# Mutating a minibinder against a THUMP domain-containing protein

The target was a THUMP domain-containing protein from Thermoproteota.

Target sequence: MSFNLIITCEPGRENIDWVFSQINSCIGTSYVIVRIRSSLILLAVSNPYEVWYNLKKCLYNKDTPIQRVIPVDEIVDPILDRVSRKAQEYALNRIPRDATYRVTLHGRLYSIDSSGRLVKISSMDAIKAIAEGIDRKVNLKNPDWVVYIRVVPYRRWSYVAAIGVAKAIVYKNIRVGEAVEPL

Starting binder sequence: SNMKPILVEKEGNTYYVTFRHKNYPDIRADVFFSYEDDDDFELEVDYSKEPDELPKEFLKDLNKAITKIFFRAGNDQILELLLELASEDDDF

In silico complex, binder last:
């Protein structure tokens, strides 16, 4: 079962219980628990952007251990070429031509060397490679949109790259600002 | 409550739990749970049926049961709690 939503929270199993109490109270939608790894919760939901919006609205002015609620558009192996292709596809389809963006990368990506082995790539080089295929204006300080990439443990022995492309507010702490407004 | 465990087995870090619901057929959950400390624990659940094919009420009750059992009970009390819940003489 794959996931399409990442929730991060304050550490501790009591905070996991609190997070799920708040999810159940705030949203009237079913979810599938794919994996919980300490303060990282992977869920499958029917509409991850709607869940983000509803949690943000519900938790406004409330004490919460939830930090970020991150809709995920696609998961792929954490291989630079595969991540770049998908991230660029979503970015070109979603980011308006006159909008600015940035790439945000949490975790490390790999390339495949001439012998077929995995080699870690510096975050700077990975971000540059991803951005080279996105014909949009970069703004590192105040981007309109974010190409969000996060390497997460998916199964006990494997990692995946979660990819999302949305307006910058989506990837901030859930308590920052209001819900995303249409343009 | 609309559901309870009825069969519980543990092997290593995996709990094999069969749940009974008042309104739906029994379902098995293979729950992997390991806990070292507050910064190093994990849970993974495999149901005997595809969870996205379950009725919404059923999945909601399963999520509540799983999270309450594994994240509200103390780590060393999880098996005891499951067995206690399974032994309750409820009208199901």
């Amino acid at each position: 079962m794959s996931f399409n939503l990442i929730i991060t929270c304050e550490p501790g199993r009591e905070n996991i219980d609190w997070v799920f109490s708040q999810i159940n109270s705030c949203i009237g939608t079913s979810y599938v628990i794919v994996r919980i790894r300490s303060s990282l919760i992977l869920l499958a939901v029917s509409n991850p952007y709607e869940v983000w919006y509803n949690l943000k609205k519900c938790l406004y002015n409330k004490d919460t251990p939830i930090q970020r609620v991150i809709p995920v558009d696609e998961i792929v192996d954490p291989i630079l070429d595969r991540v770049s292709r998908k991230a660029q596809e979503y970015a070109l389809n979603r980011i308006p031509r006159d909008a600015t963006y940035r790439v945000t990368l949490h975790g490390r990506l790999y390339s495949i060397d001439s012998s077929g082995r995995l080699v870690k790539i510096s975050s700077m080089d990975a971000i540059k490679a991803i951005a080279e295929g996105i014909d949009r204006k970069v703004n590192l300080k105040n981007p309109d949109w974010v190409v969000y990439i996060r390497v997460v443990p998916y199964r006990r022995w494997s990692y995946v790259a979660a990819i999302g492309v949305a307006k910058a507010i989506v990837y901030k702490n859930i308590r920052v600002g209001e819900a995303v407004e249409p343009l | 409550s609309n559901m309870k465990p009825i069969l519980v087995e543990k092997e290593g870090n995996t709990y094999y739990v069969t749940f009974r619901h008042k309104n739906y057929p029994d379902i098995r959950a293979d729950v992997f749970f390991s806990y070292e400390d507050d910064d190093d624990f994990e849970l993974e659940v495999d149901y005997s049926k595809e969870p996205d094919e379950l009725p919404k009420e059923f999945l909601k009750d399963l999520n509540k049961a799983i999270t309450k059992i594994f994240f509200r009970a103390g780590n060393d009390q999880i098996l005891e709690l499951l067995l206690e819940l399974a032994s309750e003489d409820d009208d199901f």

All structures and binding effects described here were predicted by computation, and none was measured.

## 1. K64A and F71I

The binder mutations K64A and F71I, both in helix 1, improved predicted binding, and this mutant became the current lead. F71 had rested against target R13, I16 and I36, whereas I71 lay against target I16, D17 and F20, with its backbone hydrogen-bonded to R13. K64 had only grazed target N24, and A64 made no lasting contact. Elsewhere, binder V45 gained a main-chain hydrogen bond with target V34, while binder D38 lost one with target G12. Neither mutation could be credited alone.

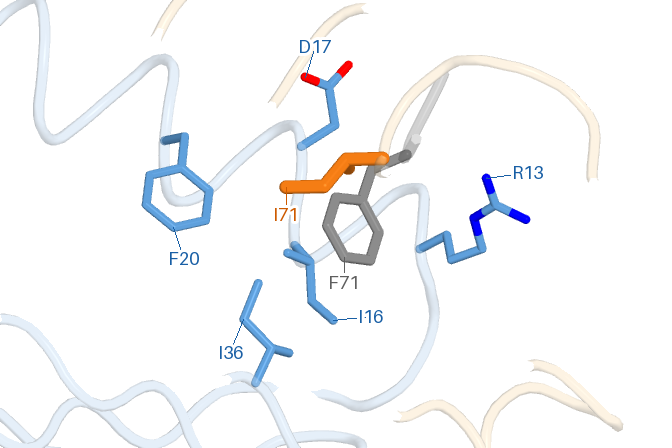
F71I, with the old side chain in gray, the new one in orange, and target R13, I16, D17, F20 and I36 in blue. Throughout, dashed lines are the polar contacts of just the one model drawn; the discussion ignores those that don't recur across predictions.

## 2. K56P and A65M

Together, K56P and A65M in helix 1 were predicted to be beneficial, and both were kept. Binder K56 had leaned on target S30, while P56 only brushed target T29 and S30. Position 65 had no steady contact as either alanine or methionine. The contacts therefore did not explain the gain.

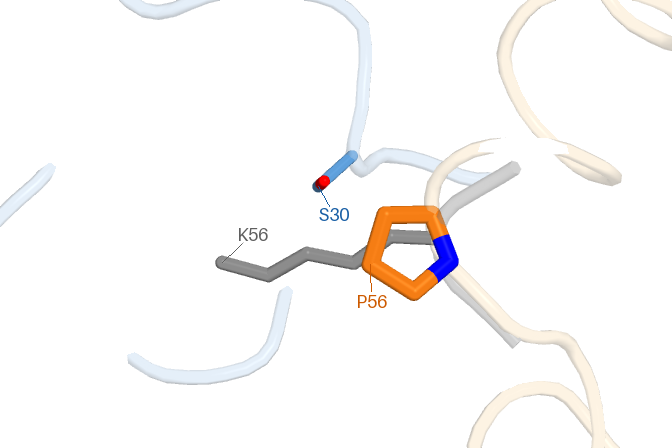
Binder mutation K56P, shown with target S30.

## 3. D46E and I71L

With D46E and I71L, predicted binding was essentially unchanged, so the current lead stayed. In binder strand 4, E46 preserved the salt bridge that D46 had made with target R155, suggesting that either acid could reach it. Binder L71 kept the backbone hydrogen bond to target R13 and the packing against I16 and F20, but lost touch with D17 and I36.

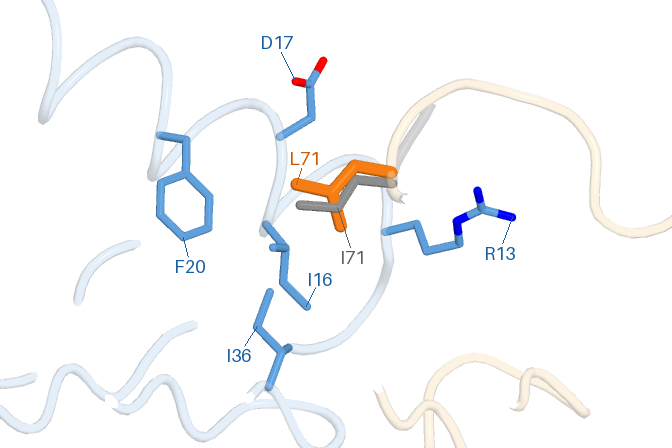
I71L among target R13, I16, D17, F20 and I36.

## 4. D46L and R72N

The mutant carrying D46L and R72N underperformed badly in silico and was discarded. Leucine at binder position 46 could not replace the salt bridge to target R155. In helix 1, R72 had packed and formed a salt bridge with target D17, which N72 scarcely reached. The bridge from binder E44 to target R155 also disappeared. Lost charge pairing was the likely cause, although the share of each mutation was unknown.

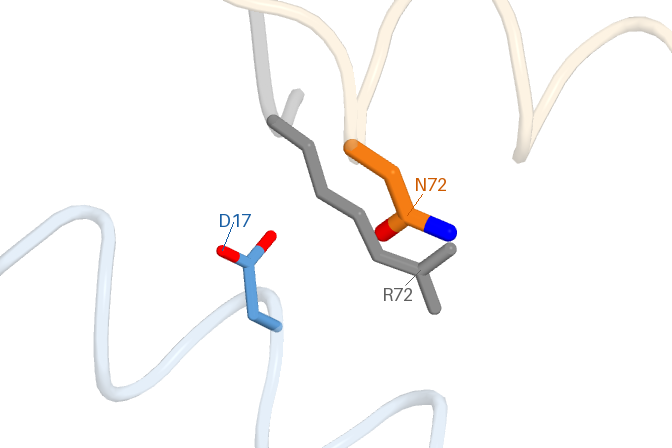
R72N in the binder, drawn with target D17.

## 5. L43R and P56N

L43R with P56N was predicted to be strongly deleterious, and neither was retained. In strand 4, binder L43 had packed against target I36 and paired with it backbone to backbone, while P56 had hardly touched the target. The mutant could not be placed reliably, so its contacts were unknown. One plausible reading was that a long, charged arginine suited the nonpolar surface around target I36 poorly.

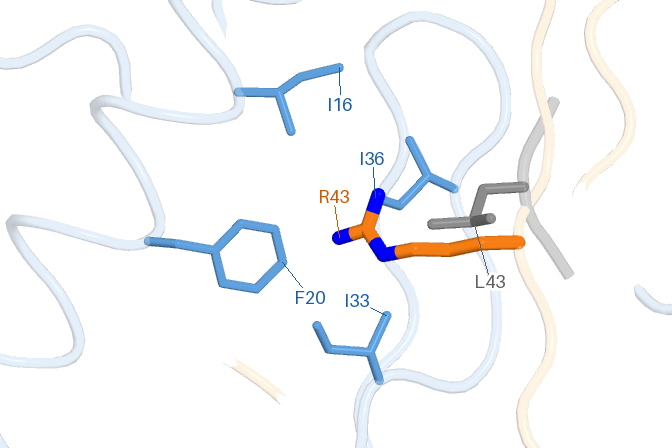
L43R, with the mutant laid onto the earlier design's pose, beside target I16, F20, I33 and I36.

## 6. V17I and I71F

Combining V17I with I71F was predicted to be neutral, which left the current lead in place. Binder position 17, in strand 2, had no steady target contact before or after. The restored F71 kept the backbone hydrogen bond to target R13 and lay against I16, F20, I33 and I36. This patch apparently accepted an aromatic ring as well as a branched side chain, a reason not to attribute the first mutant's gain simply to F71I.

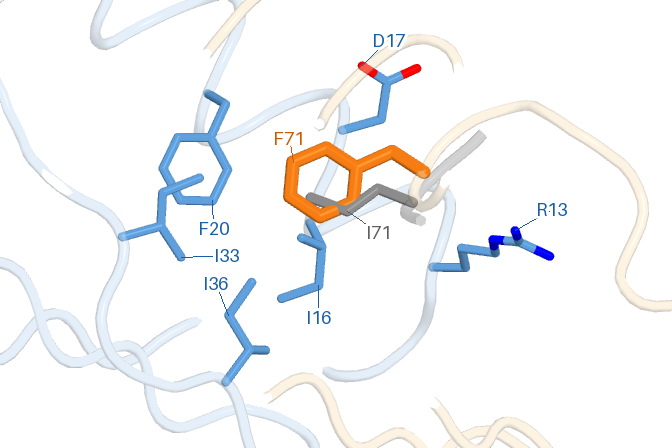
I71F with target R13, I16, D17, F20, I33 and I36.

## 7. F32V and L43M

Predicted affinity was much lower with F32V and L43M, and the pair was dropped. In binder strand 3, V32 still touched target R156, as F32 had. M43 preserved the main-chain hydrogen bond with target I36 but lost leucine's packing against it. Binder F33 and Y35 also came away from target R13, and new contacts from binder E44 and Y47 evidently did not compensate. Flexible methionine may have fitted less snugly than leucine, though F32V could also have contributed.

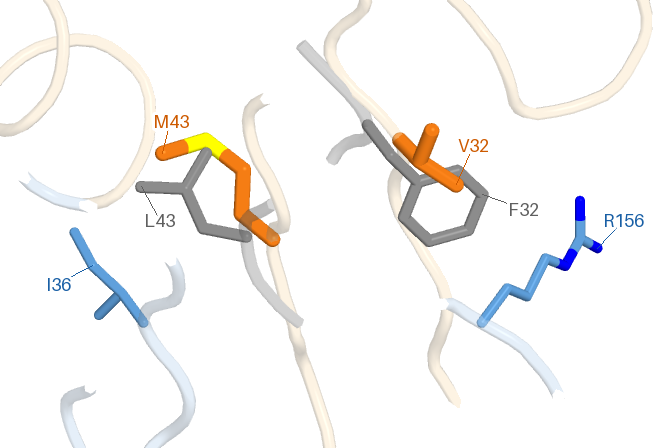
L43M and F32V, shown with target I36 and R156.

## 8. L43M and A73G

Paired with A73G, L43M again underperformed by a wide margin in silico, and the current lead was retained. Binder M43 once more kept its main-chain bond with target I36 without packing there, and binder F41 lost contact with target I16. In the loop after helix 1, G73 made the same backbone hydrogen bond to target R13 as A73. The repeated loss cast suspicion on methionine, although it was never tested alone.

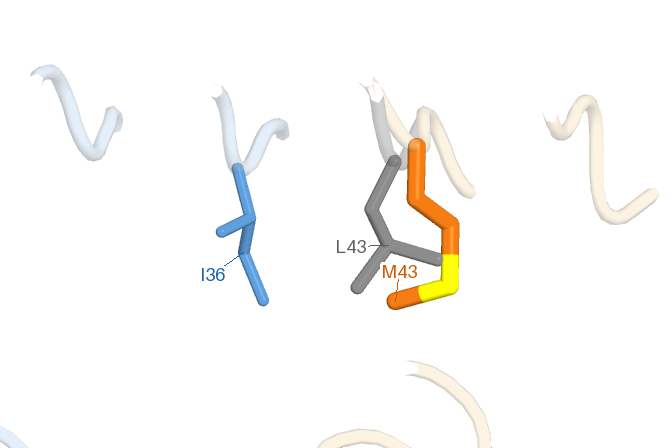
Binder mutation L43M beside target I36.

## 9. F70D

On its own, F70D sharply reduced predicted binding and was rejected. The backbone of binder F70, in helix 1, had hydrogen-bonded to target R13. D70 lost that bond and placed a negative charge near target D17. Repulsion between the acids probably contributed, and removing the ring may also have disturbed the binder's own packing. A new salt bridge from binder D38 to target R13 did not rescue the mutant.

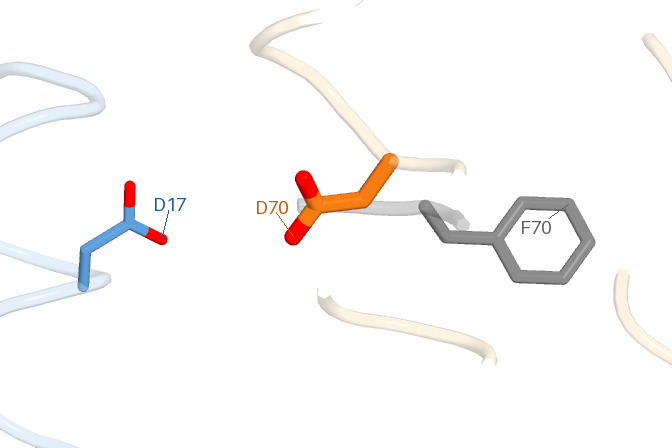
F70D in the binder, shown with target D17.

## 10. D39E

The loop mutation D39E was predicted to be neutral and was not adopted. Both versions of binder residue 39 hydrogen-bonded to target S38 through their own backbone, which plausibly made side-chain length unimportant. Binder I71 lost its contact with target I36 at no evident cost.

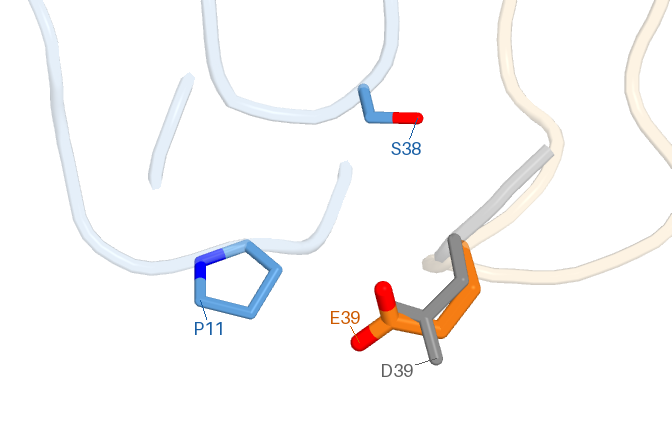
D39E with target P11 and S38.

## 11. E9K and S48N

The mutant with E9K and S48N outperformed the current lead in silico and replaced it. Neither binder position 9, in strand 1, nor position 48, in a loop, held a steady target contact before or after mutation. Direct contacts thus offered no explanation for the improvement.

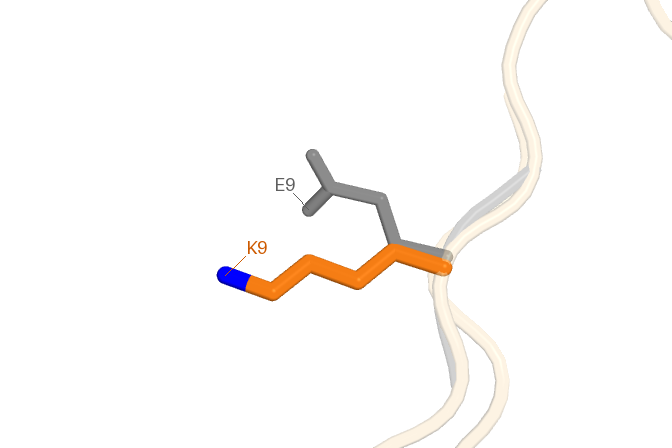
Binder mutation E9K, with no target residue close enough to be drawn.

## 12. I71L and A73G

Predicted affinity was lower when I71L and A73G were combined, so neither was carried forward. Binder L71 retained its backbone hydrogen bond to target R13 and its contact with D17, but no longer packed against I16 or F20. G73 only skimmed target R13, to which A73 had hydrogen-bonded. Since I71L had been tolerated in mutant 3, glycine may have loosened this region, alone or together with leucine.

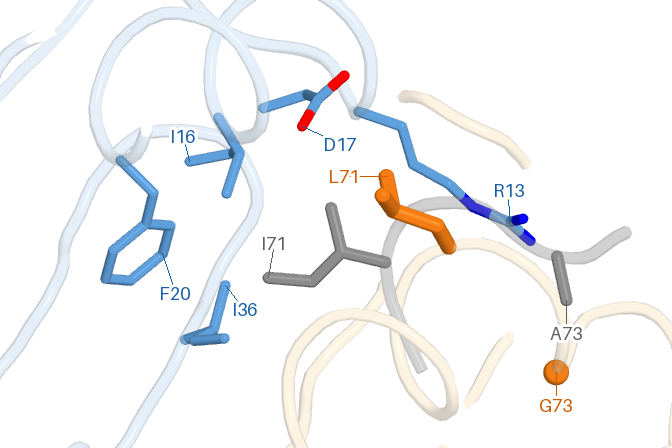
I71L and A73G alongside target R13, I16, D17, F20 and I36.

## 13. F33Y

F33Y alone greatly improved predicted binding, and the mutant became the current lead. In strand 3, binder F33 had simply rested against target R13, whereas Y33 formed a hydrogen bond to it. Tyrosine's hydroxyl can accept such a bond from arginine, and this probably helped to anchor R13.

The surroundings also adjusted. The backbones of binder D38 and F41 gained hydrogen bonds to target R13 and R37, respectively, and binder D40 gained a salt bridge with target R37. Some packing was lost, including that of binder Y35 against target R13.

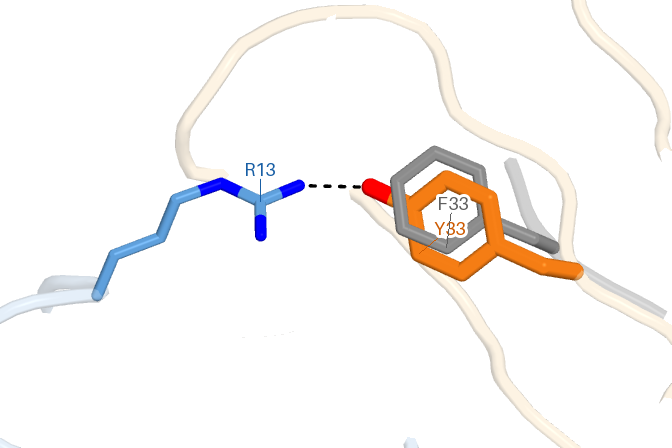
F33Y in the binder, drawn with target R13.

## 14. E42D and Y47L

E42D and Y47L, both in strand 4, left predicted binding about the same and were not kept. Binder D42 preserved the salt bridge with target R35 and added contact with R37. Y47 had packed against target V32 and hydrogen-bonded to the backbone of target I33, while L47 touched target M1 instead. New packing, such as binder V45 against target I33, may have offset the losses.

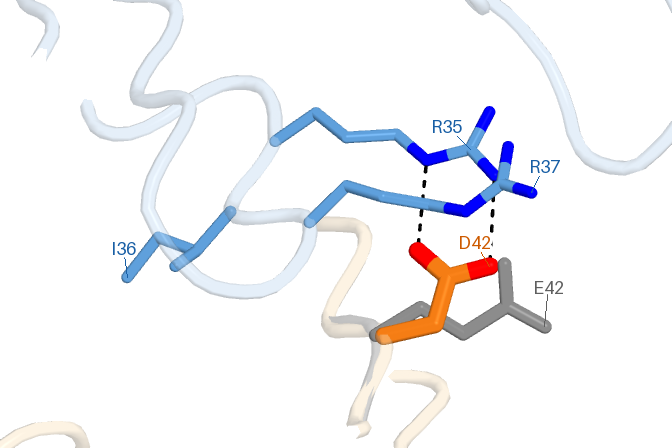
E42D beside target R35, I36 and R37.

## 15. L43I and N63I

The mutant carrying L43I and N63I roughly matched the current lead in silico and did not displace it. Unlike methionine, isoleucine at binder position 43 maintained both the main-chain bond and the packing with target I36. In helix 1, I63 gave up asparagine's hydrogen bonds to the backbone of target T29 and Y31, but lay against T29 as well as Y31 and I33. Nonpolar contact may have made up for the missing bonds.

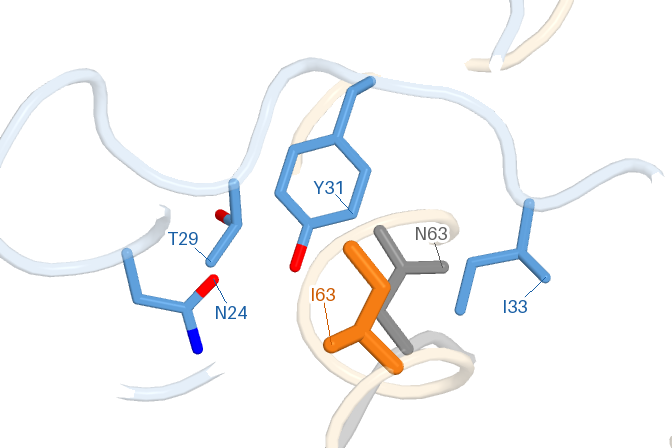
N63I among target N24, T29, Y31 and I33.

## 16. Y33E

Y33E was predicted to be highly deleterious, so tyrosine stayed. Binder Y33 had hydrogen-bonded to target R13, but E33 found no steady partner, despite a charge that could in principle pair with arginine. The backbone bonds from binder D38 to target R13 and from binder D39 to target S38 also vanished, while binder F32 and S34 gained contact with target W157. The ring's shape and reach apparently mattered more here than opposite charge.

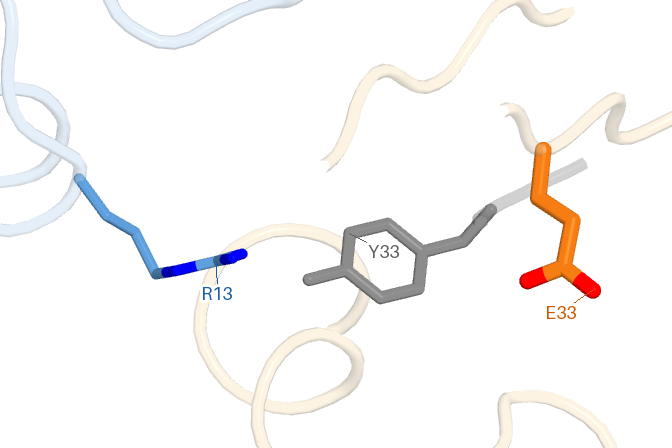
Binder mutation Y33E, shown with target R13.

## What the predictions favored

The best design was mutant 13, which carried E9K, F33Y, S48N, K56P, K64A, A65M and F71I. It far outperformed the starting binder in silico, and its interface was modelled with confidence.

Final binder sequence: SNMKPILVKKEGNTYYVTFRHKNYPDIRADVFYSYEDDDDFELEVDYNKEPDELPPEFLKDLNAMITKIFIRAGNDQILELLLELASEDDDF

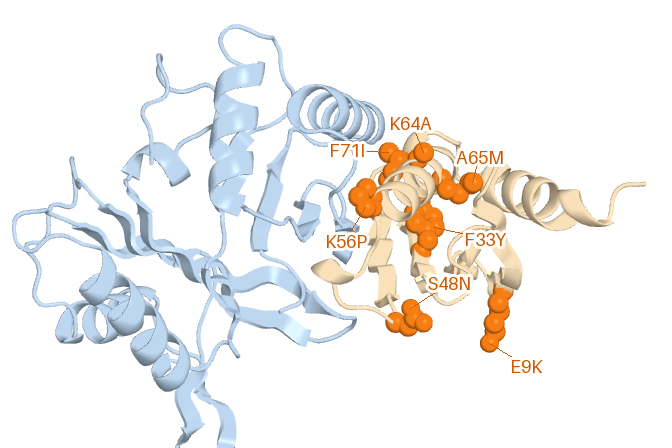
The whole final complex, with the target in pale blue, the binder in pale orange and the side chains that differ from the start as orange spheres.

The predictions favored a binder whose strand 4 paired with the target's backbone, through binder F41, L43 and V45 opposite target S38, I36 and V34. Leucine or isoleucine at position 43 preserved the packing against target I36. Acidic side chains at binder positions 40, 42, 44 and 46 complemented target R37, R35 and R155, and either acid appeared acceptable at 42 and 46.

Around target R13, the clearest preference was for tyrosine at binder position 33. In helix 1, the favored pattern was phenylalanine at 70, a hydrophobic residue such as isoleucine or phenylalanine at 71 against target I16, and arginine at 72 opposite target D17.

The predictions argued most directly against glutamate at binder position 33 and aspartate at 70. With less certainty, because the mutations came in pairs, they also disfavored methionine or arginine at 43, glycine at 73, and removal of the charges at 46 and 72.